# Nanobody variants against an actinomycete carrier domain-containing protein

A glutamate midway along a helix marks the centre of this site on a carrier domain-containing protein from Actinomycetes. Other acidic side chains flank it, and a hydrophobic patch lies alongside. All structures and binding outcomes here are computed, not measured.

Target: METPDVRAVVTGITAEVLGVDPAALHSTNALTDLPTFSSFRIVEIVERVEEELDTEVEASELTPDNLSRLDTLTALFERTLRTSGVPG

Starting nanobody: QVQLVESGGALVQPGGSLRLSCAASGFSVAISSIRWYRQAPGKEREWVAGINAIESRQSYEDSVEGRFTISRDDARNTVYLQMNSLKPEDTAVYYCTKLELDLDRPTAGRYWGQGTQVTVSS

Numbering runs sequentially along each chain, without an antibody scheme. Initially, the binder's CDR1 and CDR2 loops face the target helix bearing E44, E47 and E51, while CDR3 covers the patch around target V43 and L62 and reaches E50 and E56. Each candidate adds one mutation to the template, the best design so far.

## R35→Y

The binder carrying R35→Y in CDR1 is predicted to underperform the template. R35 rests against target E47 and forms salt bridges with E47 and E51. The tyrosine candidate has no reliable pose, but the missing positive charge is a likely cause.

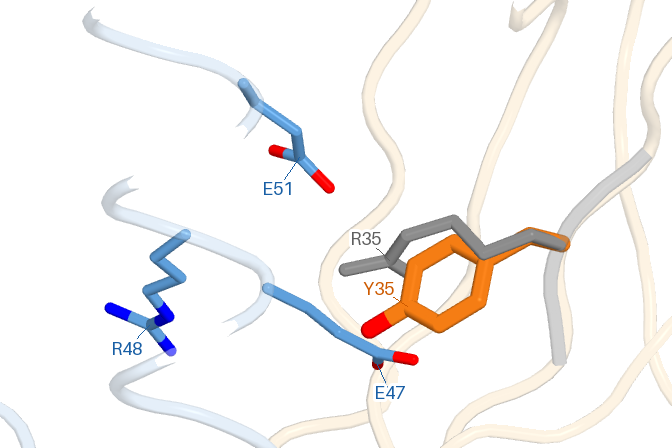
R35→Y laid onto the template's pose, with the old side chain gray, the new one orange, and target E47, R48 and E51 blue. Throughout, dashed lines are the polar contacts of just the one model drawn; the description keeps to bonds found in a majority of the models.

## R35→N

R35→N is a predicted loss for binding, and its placement is uncertain. Asparagine is polar but short and neutral, so it cannot reproduce arginine's salt bridges.

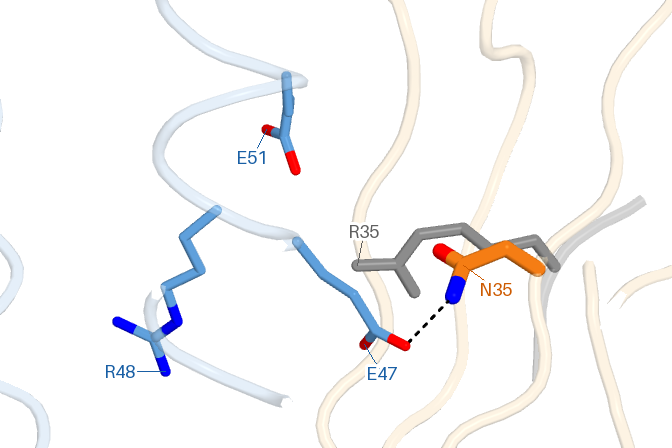
R35→N beside target E47, R48 and E51.

## N52→K

Relative to the template, N52→K in CDR2 is expected to bind better. Lysine gives up asparagine's hydrogen bond to target E44, still packs against it, and adds salt bridges to E47 and E51. These probably outweigh both that bond and binder L99's lost contact with target E47. K52 is carried forward.

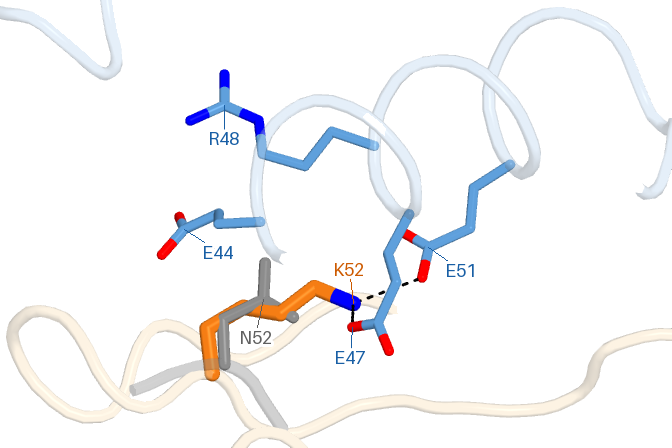
N52→K among target E44, E47, R48 and E51.

## S33→R

With S33→R in CDR1, modelled binding falls far below the template's. Serine hydrogen-bonds to target E47, whereas the arginine candidate cannot be placed reliably. Positive charge suits this acidic surface in principle, so size may be the obstacle.

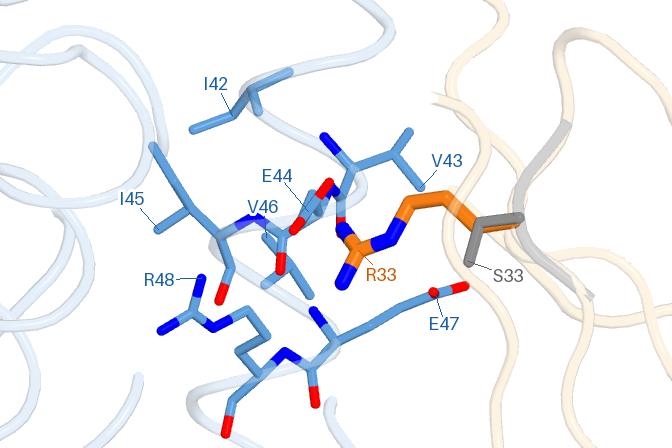
S33→R laid onto the template's pose, with target I42 through R48.

## I54→W

I54→W in CDR2 is a large predicted loss for binding. Isoleucine nestles against target F40, R41 and E44. No dependable pose emerges with tryptophan, whose rigid rings may be too large for that spot.

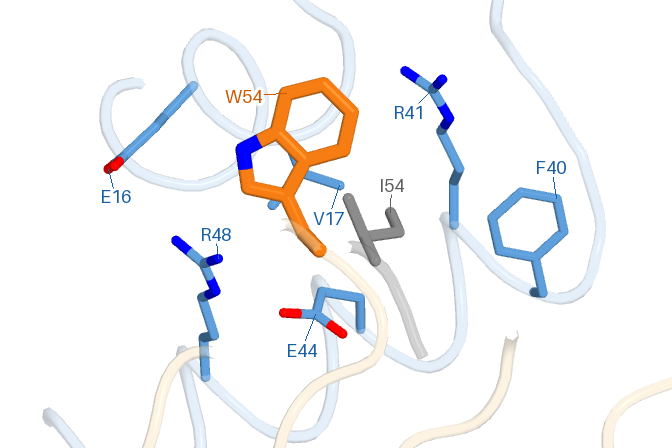
I54→W near target F40, R41 and E44.

## S33→I

Compared with the template, S33→I is expected to bind far worse. Its geometry is unresolved, but isoleucine lacks the hydroxyl that bonds to target E47, and its branch may crowd the helix.

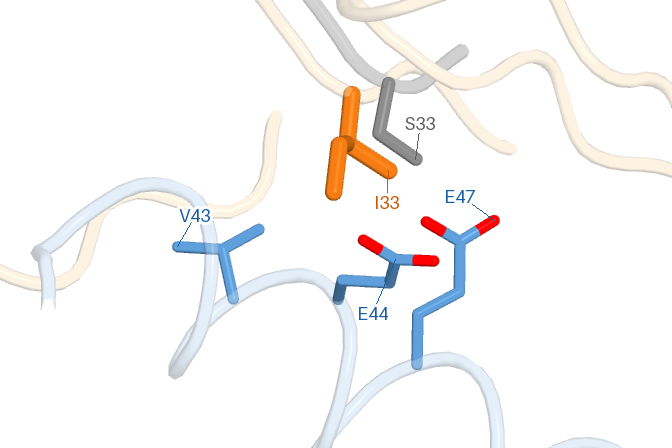
S33→I beside target V43, E44 and E47.

## K52→S

The candidate carrying K52→S trails the template in predicted binding. Serine hydrogen-bonds to target E44, as asparagine does, but loses the packing there and the salt bridges to E47 and E51. Both neutral residues point to lysine's charge and reach as its advantage.

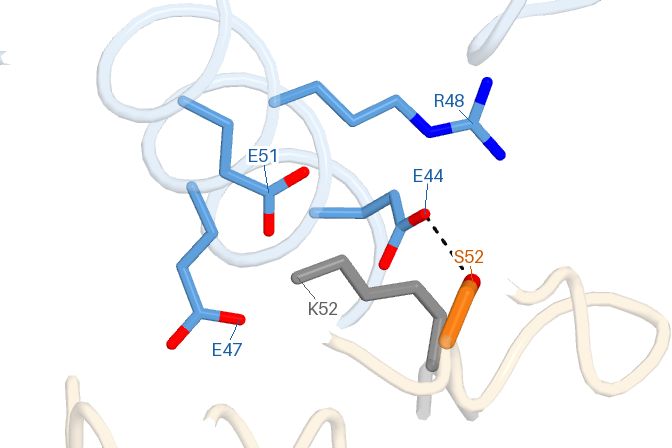
K52→S among target E44, E47, R48 and E51.

## I54→E

I54→E is a large loss for computed binding. Packing against target F40, R41 and E44 gives way to no lasting contact, although binder K52 now touches target R48. Together with tryptophan, this suggests a need for a moderately sized hydrophobic residue.

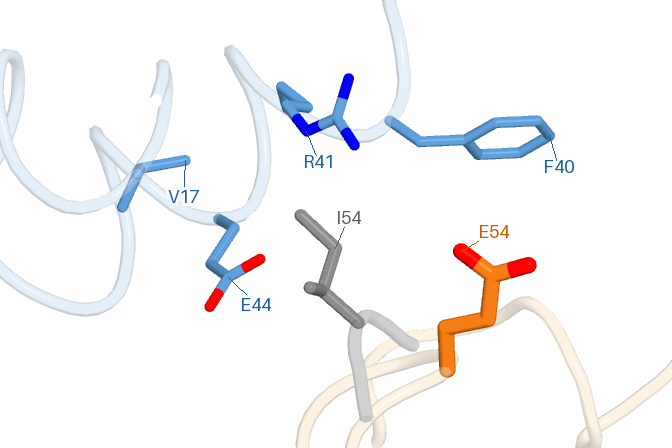
I54→E with target V17, F40, R41 and E44.

## R35→G

Relative to the template, R35→G is predicted to bind far worse. In this template, R35 pairs with target E50 as well as E47 and E51. Glycine yields no trustworthy pose, plausibly because it removes both the charge and the packing against E47.

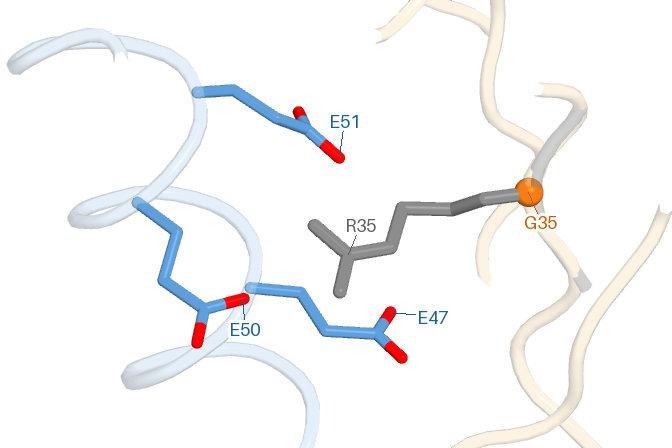
R35→G laid onto the template's pose, with target E47, E50 and E51.

## R57→T

The binder with R57→T in CDR2 is modelled to underperform the template. R57 lies against target R48 despite their like charges, while threonine makes no persistent contact. The packing may be worth more than the repulsion costs.

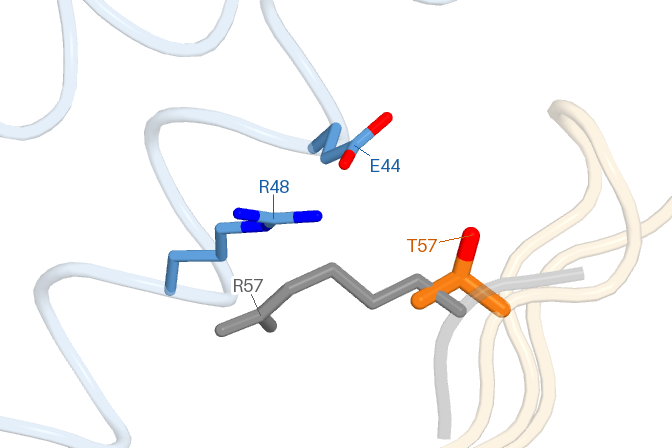
R57→T near target E44 and R48.

## R57→E

R57→E is a major predicted loss for binding. Glutamate could in principle pair with target R48, yet no convincing pose results. It may forfeit arginine's packing and also be repelled by target E44 and its acidic neighbours.

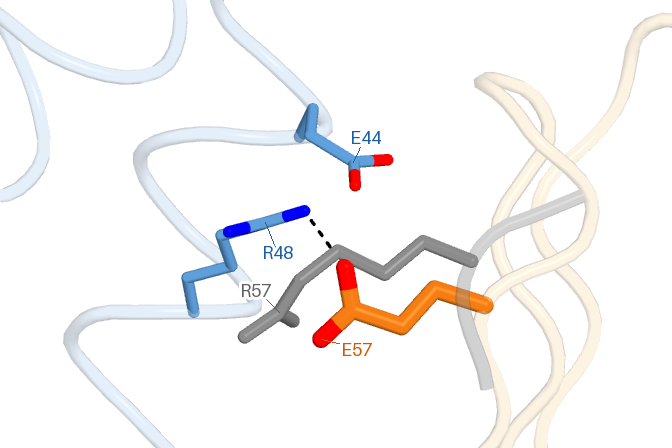
R57→E near target E44 and R48.

## G109→A

Against the template, G109→A in CDR3 is expected to bind better. Both residues only graze target A59, so the contacts do not explain the gain. Alanine might restrict the loop's flexibility. A109 joins K52 in the template.

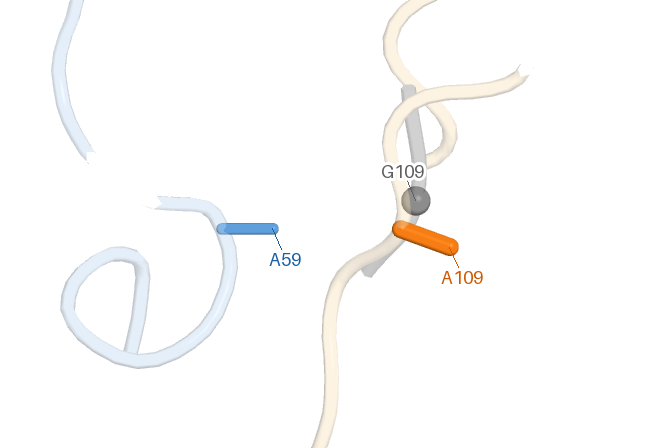
G109→A beside target A59.

## L101→I

The binder carrying L101→I in CDR3 is predicted to outperform the template. Either side chain packs against target I42, V43 and L67. Elsewhere, binder A53 gains contact with target F40, and binder L99 regains it with target V43, so the shifted branch may help the loops settle. I101 is carried forward.

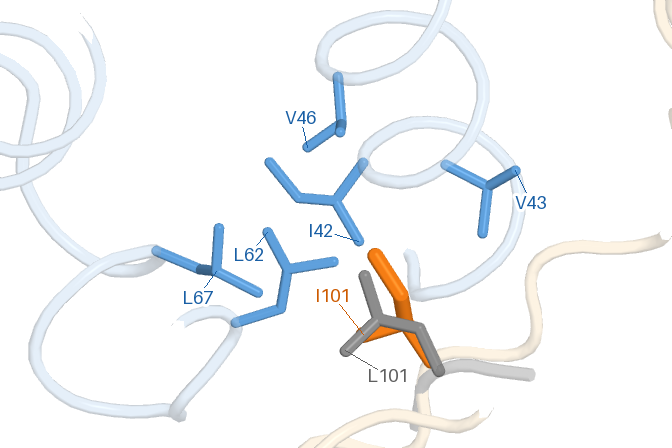
L101→I among target I42, V43, V46, L62 and L67.

## S33→Y

S33→Y is a large loss for modelled binding. Tyrosine merely brushes target E47, without serine's hydrogen bond. Binder K52 trades its salt bridges to target E47 and E51 for pairing with E44, close to the like-charged R48, and binder I54 loses contact with target E44. Bulk here appears to disturb neighbouring interactions.

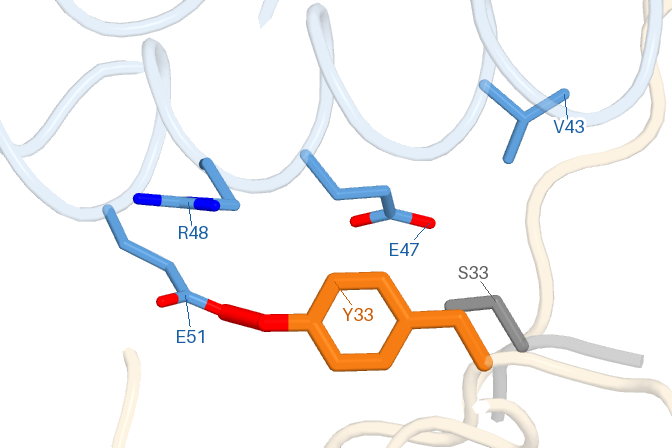
S33→Y with target V43, E47, R48 and E51.

## R110→H

Relative to the template, R110→H in CDR3 is expected to bind far worse. Arginine forms salt bridges with target E50 and E56, lies along E56 and hydrogen-bonds to the V57 backbone. The histidine candidate has no settled pose, probably because histidine is shorter and mostly neutral.

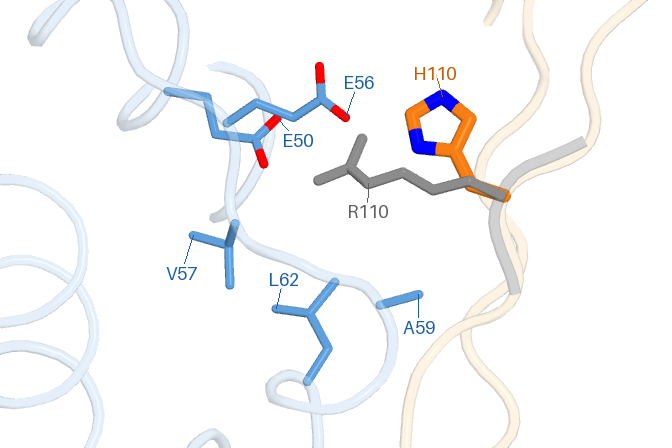
R110→H laid onto the template's pose, with target E50, E56 and V57.

## R35→H

With R35→H, the binder falls short of the template in predicted binding. Histidine still packs against target E47 and hydrogen-bonds to it, but arginine's salt bridges disappear. Binder R45 and K52 also lose their bridges to target E56 and E47 respectively, and binder W47 leaves target E51. Hydrogen bonding apparently cannot substitute for charge here.

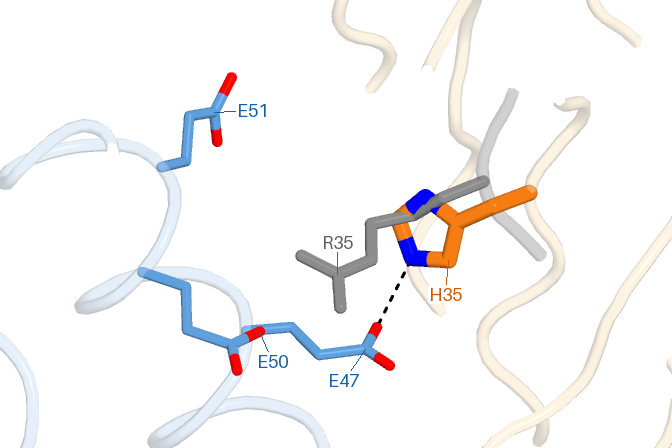
R35→H beside target E47, E50 and E51.

## S33→E

S33→E is a large predicted loss for binding, with no reliable pose. It replaces the hydroxyl bonded to target E47 with a potentially repulsive acid. Since basic, aliphatic and aromatic replacements also fare poorly, size is the likeliest shared problem.

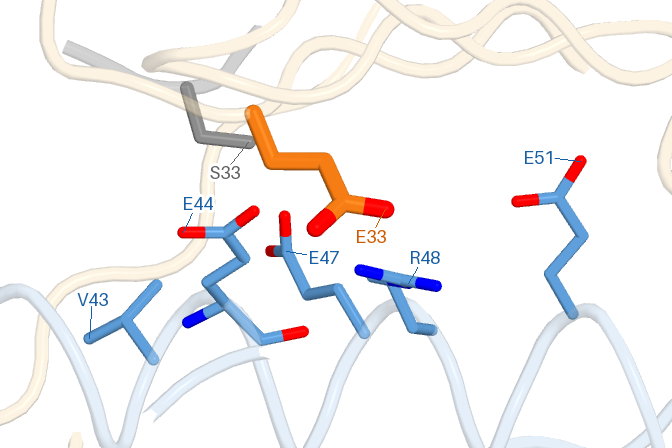
S33→E among target V43, E44, E47, R48 and E51.

## I101→M

Compared with the template, I101→M is expected to bind worse. Methionine keeps the contacts with target I42, V43 and L67 and adds L62, so contacts alone do not account for the drop. Its flexible chain may cost more to hold in place.

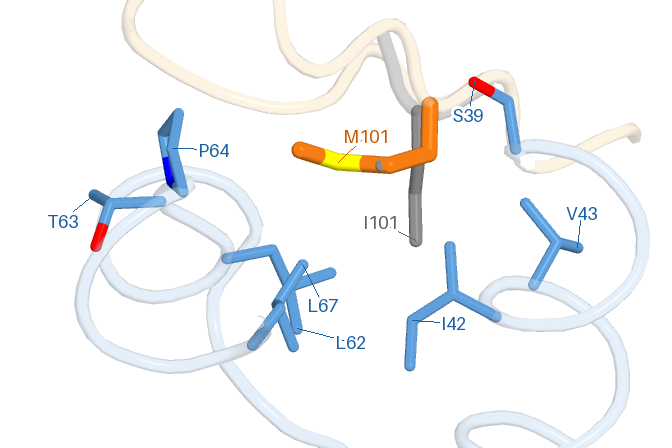
I101→M among target I42, V43, L62 and L67.

## R110→N

The candidate carrying R110→N is predicted to bind far less well than the template. Its placement is uncertain, but short, neutral asparagine cannot form salt bridges with target E50 and E56 and probably misses the V57 backbone.

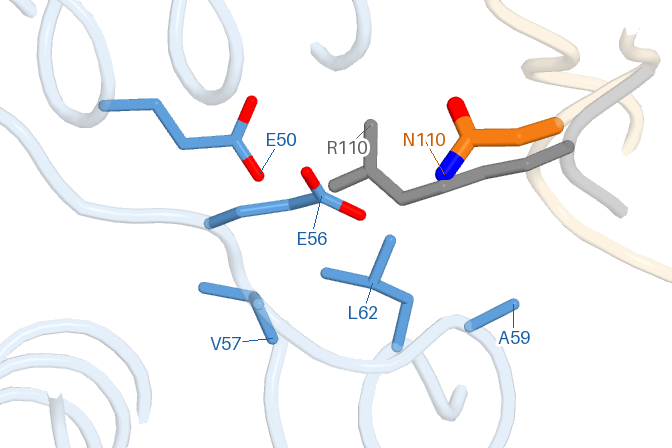
R110→N laid onto the template's pose, with target E50, E56 and V57.

## N52→K + L101→I + G109→A

The best design overall carries N52→K + L101→I + G109→A. It is predicted to bind far better than the starting nanobody, with moderate confidence in the modelled interface.

Final nanobody: QVQLVESGGALVQPGGSLRLSCAASGFSVAISSIRWYRQAPGKEREWVAGIKAIESRQSYEDSVEGRFTISRDDARNTVYLQMNSLKPEDTAVYYCTKLEIDLDRPTAARYWGQGTQVTVSS

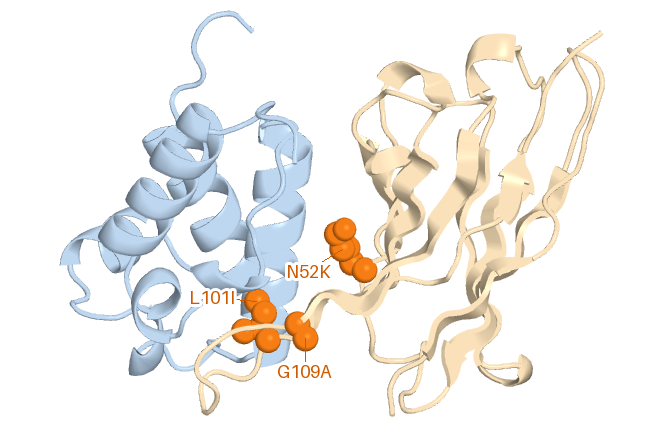
The final complex, with the target pale blue, the binder pale orange, and binder K52, I101 and A109 as orange spheres.

The predictions favor long, positive side chains facing the target's acids: binder R35 at target E47, E50 and E51, binder K52 at target E47 and E51, and binder R110 at target E50 and E56. Binder R45, W47 and S59 support this region but are untested.

On the hydrophobic surface they favor branched, medium-sized residues, with binder I54 against target F40 and binder I101 against target I42, V43 and L67. Binder L99, L103 and A108 extend the packing, and A108 also makes a backbone hydrogen bond with target L62. The binder fares best with a small serine at 33, and with alanine rather than glycine at 109.

The predictions disfavor larger residues at binder position 33, neutral replacements at 35, 52 and 110, tryptophan or glutamate at 54, and methionine at 101. They also favor keeping binder R57, even though it sits beside a like charge on the target.